Mutating a nanobody against a HipA N-terminal domain-containing protein

The binder covers a patch of strands, loops and helical edges on its target, a HipA N-terminal domain-containing protein from Actinomycetes. This surface offers tyrosine rings, proline and small hydrophobic side chains, with acidic residues nearby. The binder is a nanobody, whose three variable loops are called CDR1, CDR2 and CDR3. All structures and binding outcomes here come from computation, not measurement.

Target sequence: MTDLEALRRVRGADVYKAGCLAASITRAKGGGTEFAYLPGYSGDPVASTLPVDAAPVISASGSVPAFFAGLLPEGHRLTVLRRAVKTSVNDELSLLLAVGADAPGDVQVYPSADSS

Starting nanobody: QVQLQESGGGLVQAGGSLTLSCAVSGLTDSIYGFGWFRQAPGKEREFVAAIFWSVGVTYYTDSVKGRFTISRDNAKNTVFLQMNSLKPEDTAVYYCAAIDRFSLKKISDSESYAYWGQGTQVTVSS

Numbering runs sequentially along each chain, with no antibody scheme, and residues belong to the binder unless marked as the target's. Each candidate is made from the running best, initially the starting nanobody, and compared with it.

1. What does F52D+Y59K do in CDR2? F52 rests against target Y110 and P111, and Y59 against target A101. Result: Predicted affinity falls sharply. The model cannot place this candidate reliably. Both mutations put a charge where an aromatic ring covers largely nonpolar surface, which probably sacrifices packing.

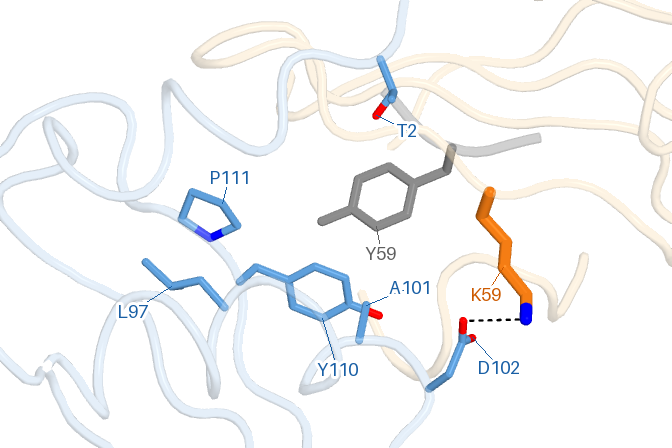
Y59K is shown near target L97, A101, D102 and Y110, with the old side chain gray, the new one orange and target residues blue. Here and below, any dashes link polar atoms that lie close in one sampled model; the text follows the consensus of the predictions, so the two can differ.

2. How does Y59L+L104F fare? Y59 touches target A101, while L104 in CDR3 lies against target Y16 and Y110. Result: Predicted binding is much weaker, and no dependable arrangement emerges. Both new side chains are hydrophobic, so shape may matter as well as greasiness at one or both sites.

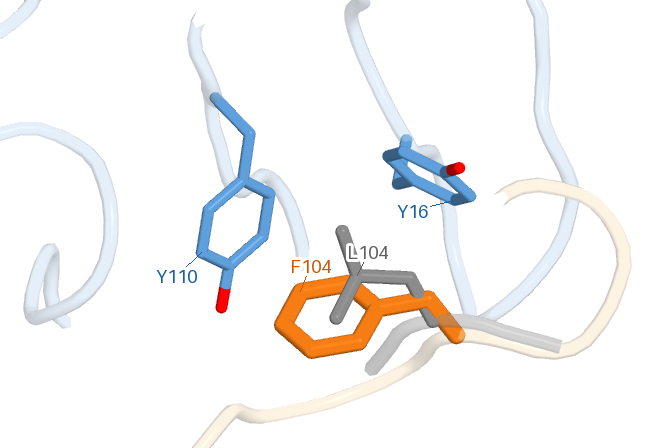
L104F is shown with target Y16 and Y110.

3. What happens with G56S+L104F? G56 in CDR2 has no stable partner, and L104 contacts target Y16 and Y110. Result: Predicted affinity is lower. The new contacts are uncertain. A rigid phenyl ring may fit the two tyrosines less well than leucine, though losing glycine's flexibility could also contribute.

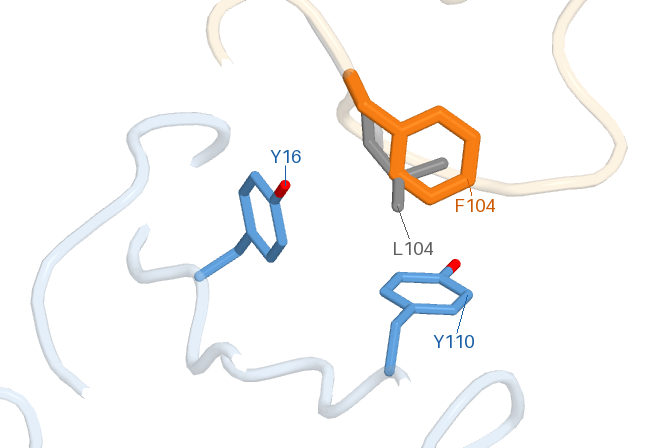
The L104F site appears beside target Y16 and Y110.

4. What follows from V55D+R101G? V55 in CDR2 meets target V10 and P111. R101 in CDR3 forms a salt bridge with target D14, touches target L21 and hydrogen-bonds through its backbone to target Y16. Result: The pair is predicted to diminish binding greatly, leaving the binder's placement unresolved. Aspartate likely suits the nonpolar patch poorly, while glycine removes a side chain and may loosen CDR3.

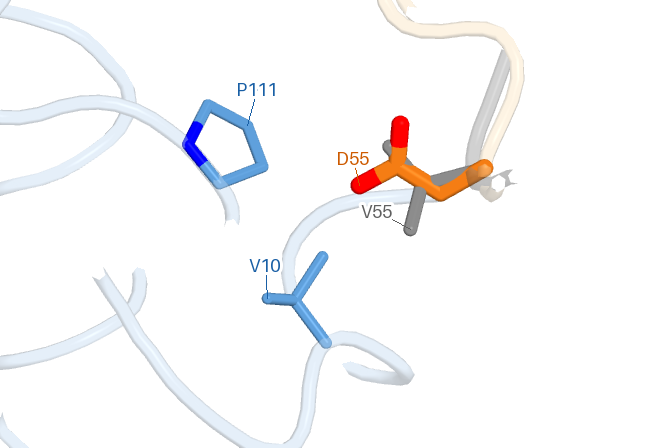
V55D is laid onto the earlier design's pose, beside target V10 and P111.

5. How does F52Y+R101M compare? F52 contacts target Y110 and P111, and R101 engages target D14, Y16 and L21. Result: Predicted affinity is essentially unchanged, and the running best stays. Y52 keeps the ring's contacts, while M101 retains only the backbone bond to target Y16. The binder shifts: Y32 gains target Y16 and Y110 but leaves target S112, V57 reaches target L4, and V55 loses its packing. The salt bridge from position 101 seems dispensable here, perhaps because new contacts compensate.

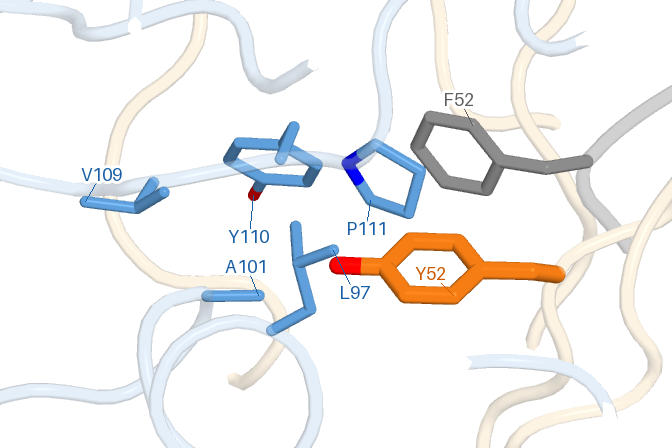
F52Y is shown among target L97, A101, V109, Y110 and P111.

6. What is the effect of V57A+L104F? V57 in CDR2 sits against target L7 and P111, and L104 against target Y16 and Y110. Result: This candidate is less likely to bind, by the model, and has no trustworthy docked position. Alanine probably covers less hydrophobic surface. The repeated losses with L104F cast suspicion on it, although it always comes with another mutation.

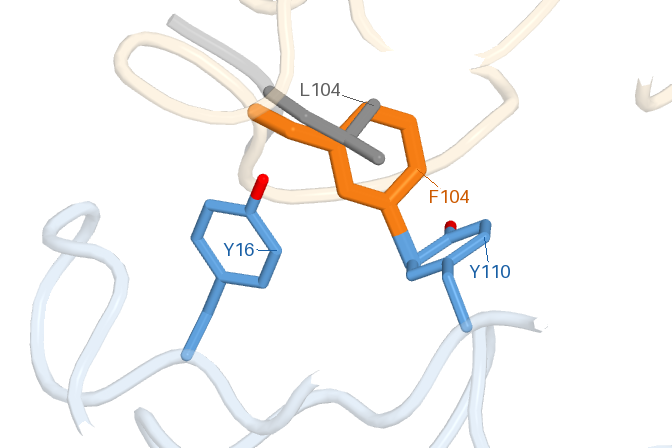
Target Y16 and Y110 are drawn with the L104F mutation.

7. What does S54R+Y59V change? S54 in CDR2 grazes target S112, A113 and D114, and Y59 contacts target A101. Result: Predicted affinity falls. Arginine could in principle pair with target D114, but the structure is too uncertain to show this. Valine may be too short to replace the tyrosine.

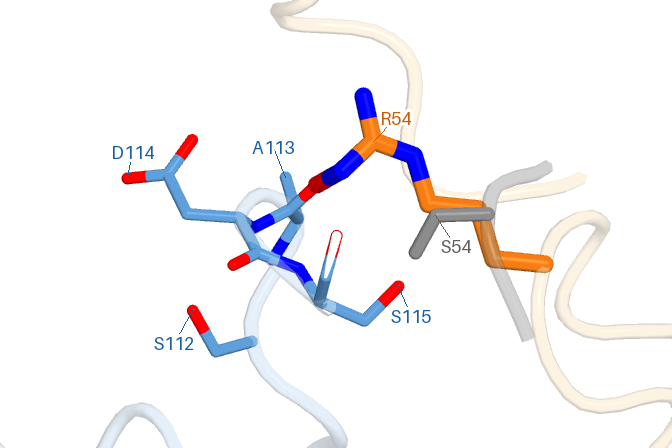
S54R is shown near target S112, A113, D114 and S115.

8. How does Y32R+G56F fare? Y32 in CDR1 hydrogen-bonds to target D14 and rests on target S112 and A113, while G56 has no lasting contact. Result: Predicted affinity rises, and this candidate becomes the running best. R32 forms a salt bridge with target D14 and hydrogen-bonds to target Y16 and the backbone of target P111. F56 finds no steady partner. L104 gains a backbone bond with target G19 and K106 meets target Q108, while R101 releases target D14 and L21, and V55 leaves target V10. Arginine's fit with the acidic site is a plausible cause, though neither mutation is tested alone.

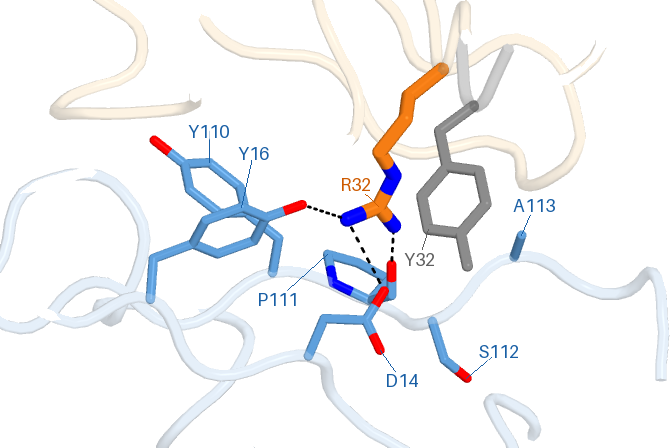
Y32R is shown with target D14, Y16, P111, S112 and A113.

9. What comes of V55N+K106S? V55 now only brushes target P111, S112 and D114, and K106 in CDR3 lies against target Q108. Result: Predicted binding is far weaker, with no reliable picture of the complex. Serine lacks lysine's reach, and asparagine may be too polar for the surroundings of position 55.

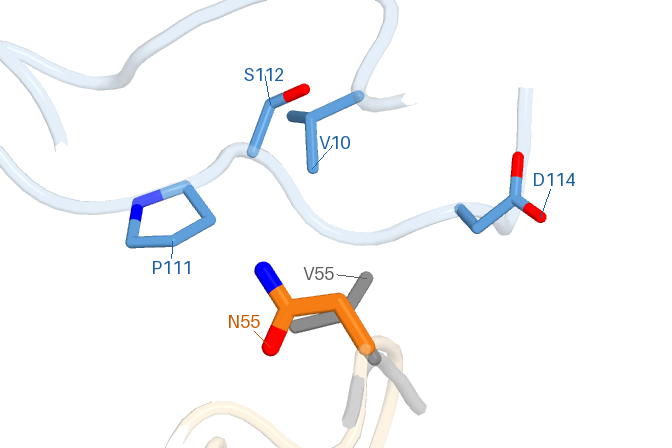
V55N is overlaid on the earlier design's pose, near target V10, P111, S112 and D114.

10. What does F56Y+Y59F do by adding one hydroxyl and removing another? F56 has no stable contact, and Y59 touches target A101. Result: Predicted affinity is much lower, and the binder's orientation is uncertain. The running best's contacts do not explain so large a loss, but the Y59 hydroxyl may matter.

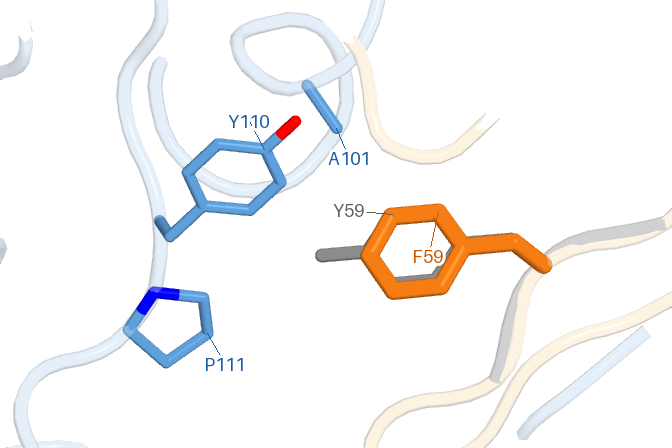
Y59F is placed on the earlier design's pose, with target A101, Y110 and P111.

11. How does CDR3 respond to F102Y+S103Y? F102 lightly touches target Y16, G19, C20 and L21, and S103 skims target Y16 and G19. Result: The mutations are predicted to diminish binding. Y102 settles against target L21, while Y103 finds no consistent partner. R101 regains target D14 and L21, and V55 regains target V10. However, R32 loses its hydrogen bonds to target Y16 and P111, and L104 its bond with target G19. The added bulk may displace bonds worth more than the recovered contacts.

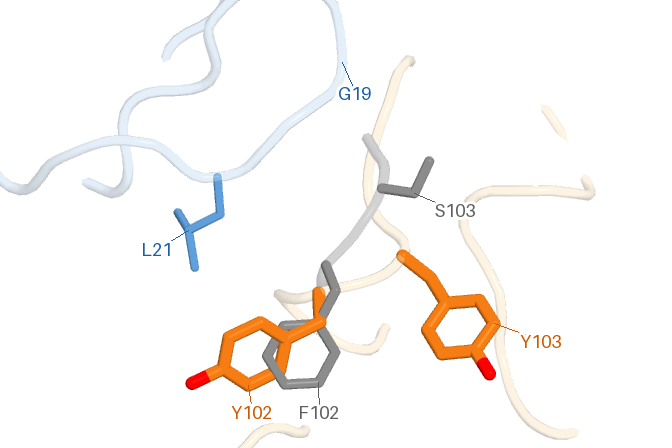
F102Y+S103Y is shown beside target G19 and L21.

12. What happens with S54T+K106V? S54 makes glancing contact with target A113 and D114, and K106 leans on target Q108. Result: Predicted binding is weaker. T54 only grazes target S112 and A113, as V106 does target Y110. R32 gains target S112 and R101 recovers target D14 and L21, but the bonds from R32 to target Y16 and from L104 to target G19 disappear. Short, branched valine may support this loop arrangement less well than lysine.

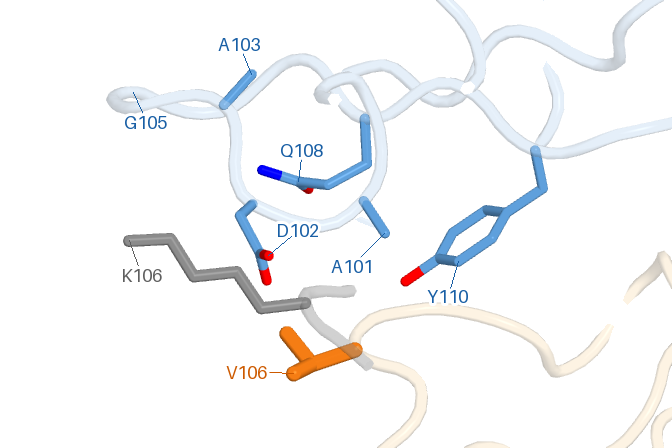
K106V appears among target A101, D102, Q108 and Y110.

13. What is the effect of F56G+I99Y? Neither F56 nor I99, in CDR3, holds a steady contact with the target. Result: Predicted affinity is much higher, making this the running best. Y99 lies against target Y110, and the restored G56 brushes target D3. R32 gains target A113, F52 target A101, and V55 target A6. R32 gives up its hydrogen bonds to target Y16 and P111, so these appear inessential, and V57 leaves target P111. The new ring probably extends the aromatic packing while glycine may let CDR2 settle, but their shares cannot be separated.

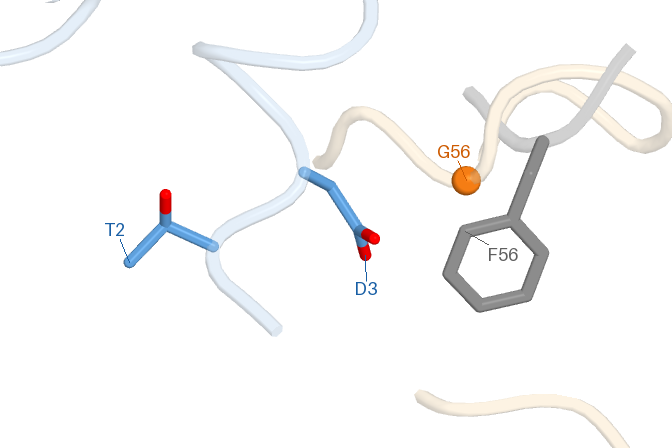
F56G is shown near target T2 and D3.

14. How does Y59F+R101K compare? Y59 now hydrogen-bonds to the backbone of target L97 and A98, and the R101 backbone bonds to target Y16. Result: The candidate is far less likely to bind, by the model, which finds no convincing placement. Phenylalanine lacks the hydroxyl for those bonds, whereas lysine keeps both backbone and charge. Y59F is therefore the likelier cause, though unproven.

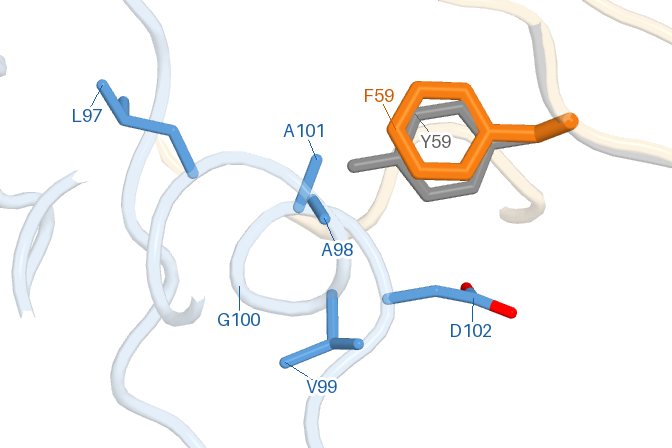
Y59F is superimposed on the earlier design's pose, near target L97, A98 and A101.

15. What follows from R32A+G56R? R32 pairs with target D14 and touches target A113, while G56 just reaches target D3. Result: Predicted affinity falls steeply, and the new contacts cannot be assigned. Alanine cannot form the salt bridge, and arginine at position 56 may crowd the loop despite the nearby acid.

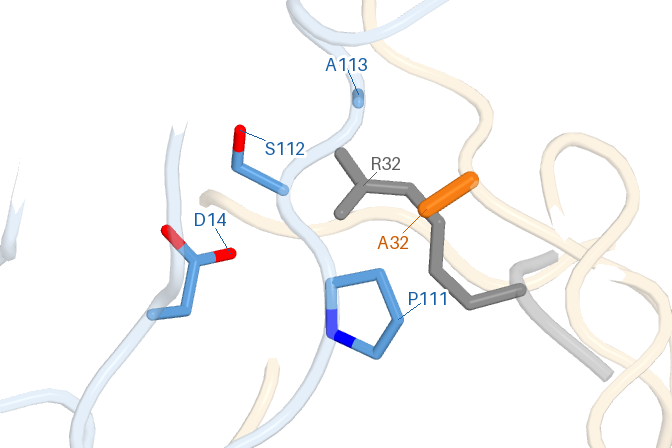
R32A is shown with target D14, P111, S112 and A113.

16. What does K105R+K106H do in CDR3? The K105 backbone hydrogen-bonds to target Y110, and K106 rests against target Q108. Result: Predicted binding is much weaker, with no well-defined complex. Histidine may not reproduce lysine's long, flexible contact, and the bulkier arginine could disturb the backbone near target Y110.

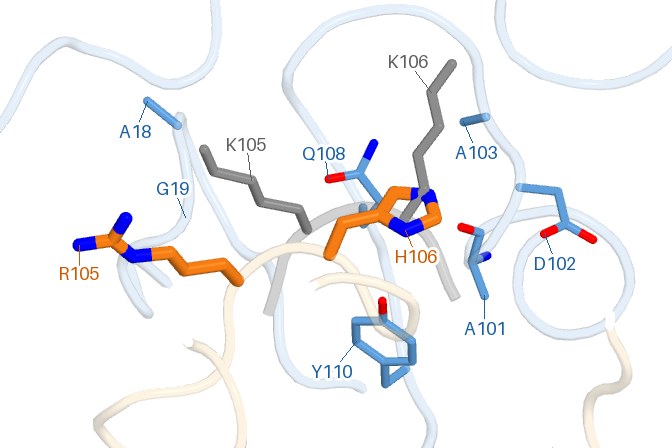
K105R+K106H is shown among target A18, G19, D102, Q108 and Y110.

The best design overall is candidate 13, with far higher predicted affinity than the start. It carries Y32R+I99Y, since position 56 has returned to glycine.

Final nanobody: QVQLQESGGGLVQAGGSLTLSCAVSGLTDSIRGFGWFRQAPGKEREFVAAIFWSVGVTYYTDSVKGRFTISRDNAKNTVFLQMNSLKPEDTAVYYCAAYDRFSLKKISDSESYAYWGQGTQVTVSS

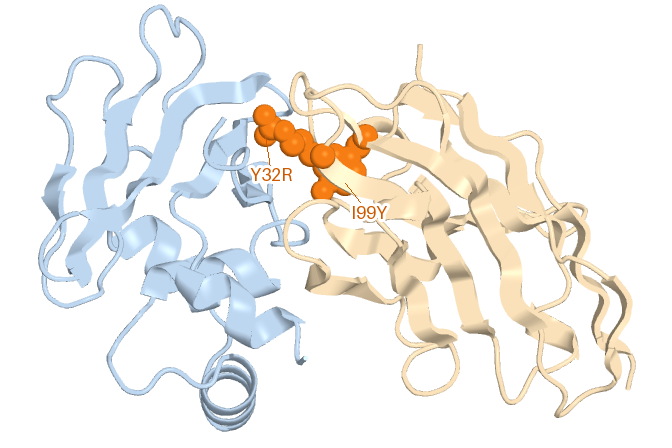
The whole final complex has the target in pale blue and the binder in pale orange, with side chains that differ from the start as orange spheres.

The predictions favor a binder that surrounds target Y110. Aromatic F52 and Y99 and aliphatic L104 and I107 press against it, while the K105 and I107 backbones hydrogen-bond to it. CDR3 also fastens to target loops, with S103 and L104 bonding to target G19, I107 to target A101, and S108 to target D102.

Around this core, the model prefers arginine at position 32 facing target D14, tyrosine at 59 bonding to the backbone of target L97 and A98, and lysine at 106 along target Q108. Small hydrophobic side chains at 55 and 57 cover target L4, A6, L7 and V10, with glycine between them at 56.

The predictions argue against charges on the nonpolar contacts at 52 and 55, losing the tyrosine at 59 or the arginine at 32, placing bulky rings at 103 or 104, and replacing the lysine at 106. Because all mutations come in pairs, each preference remains an inference, best supported where losses recur, at 59, 104 and 106.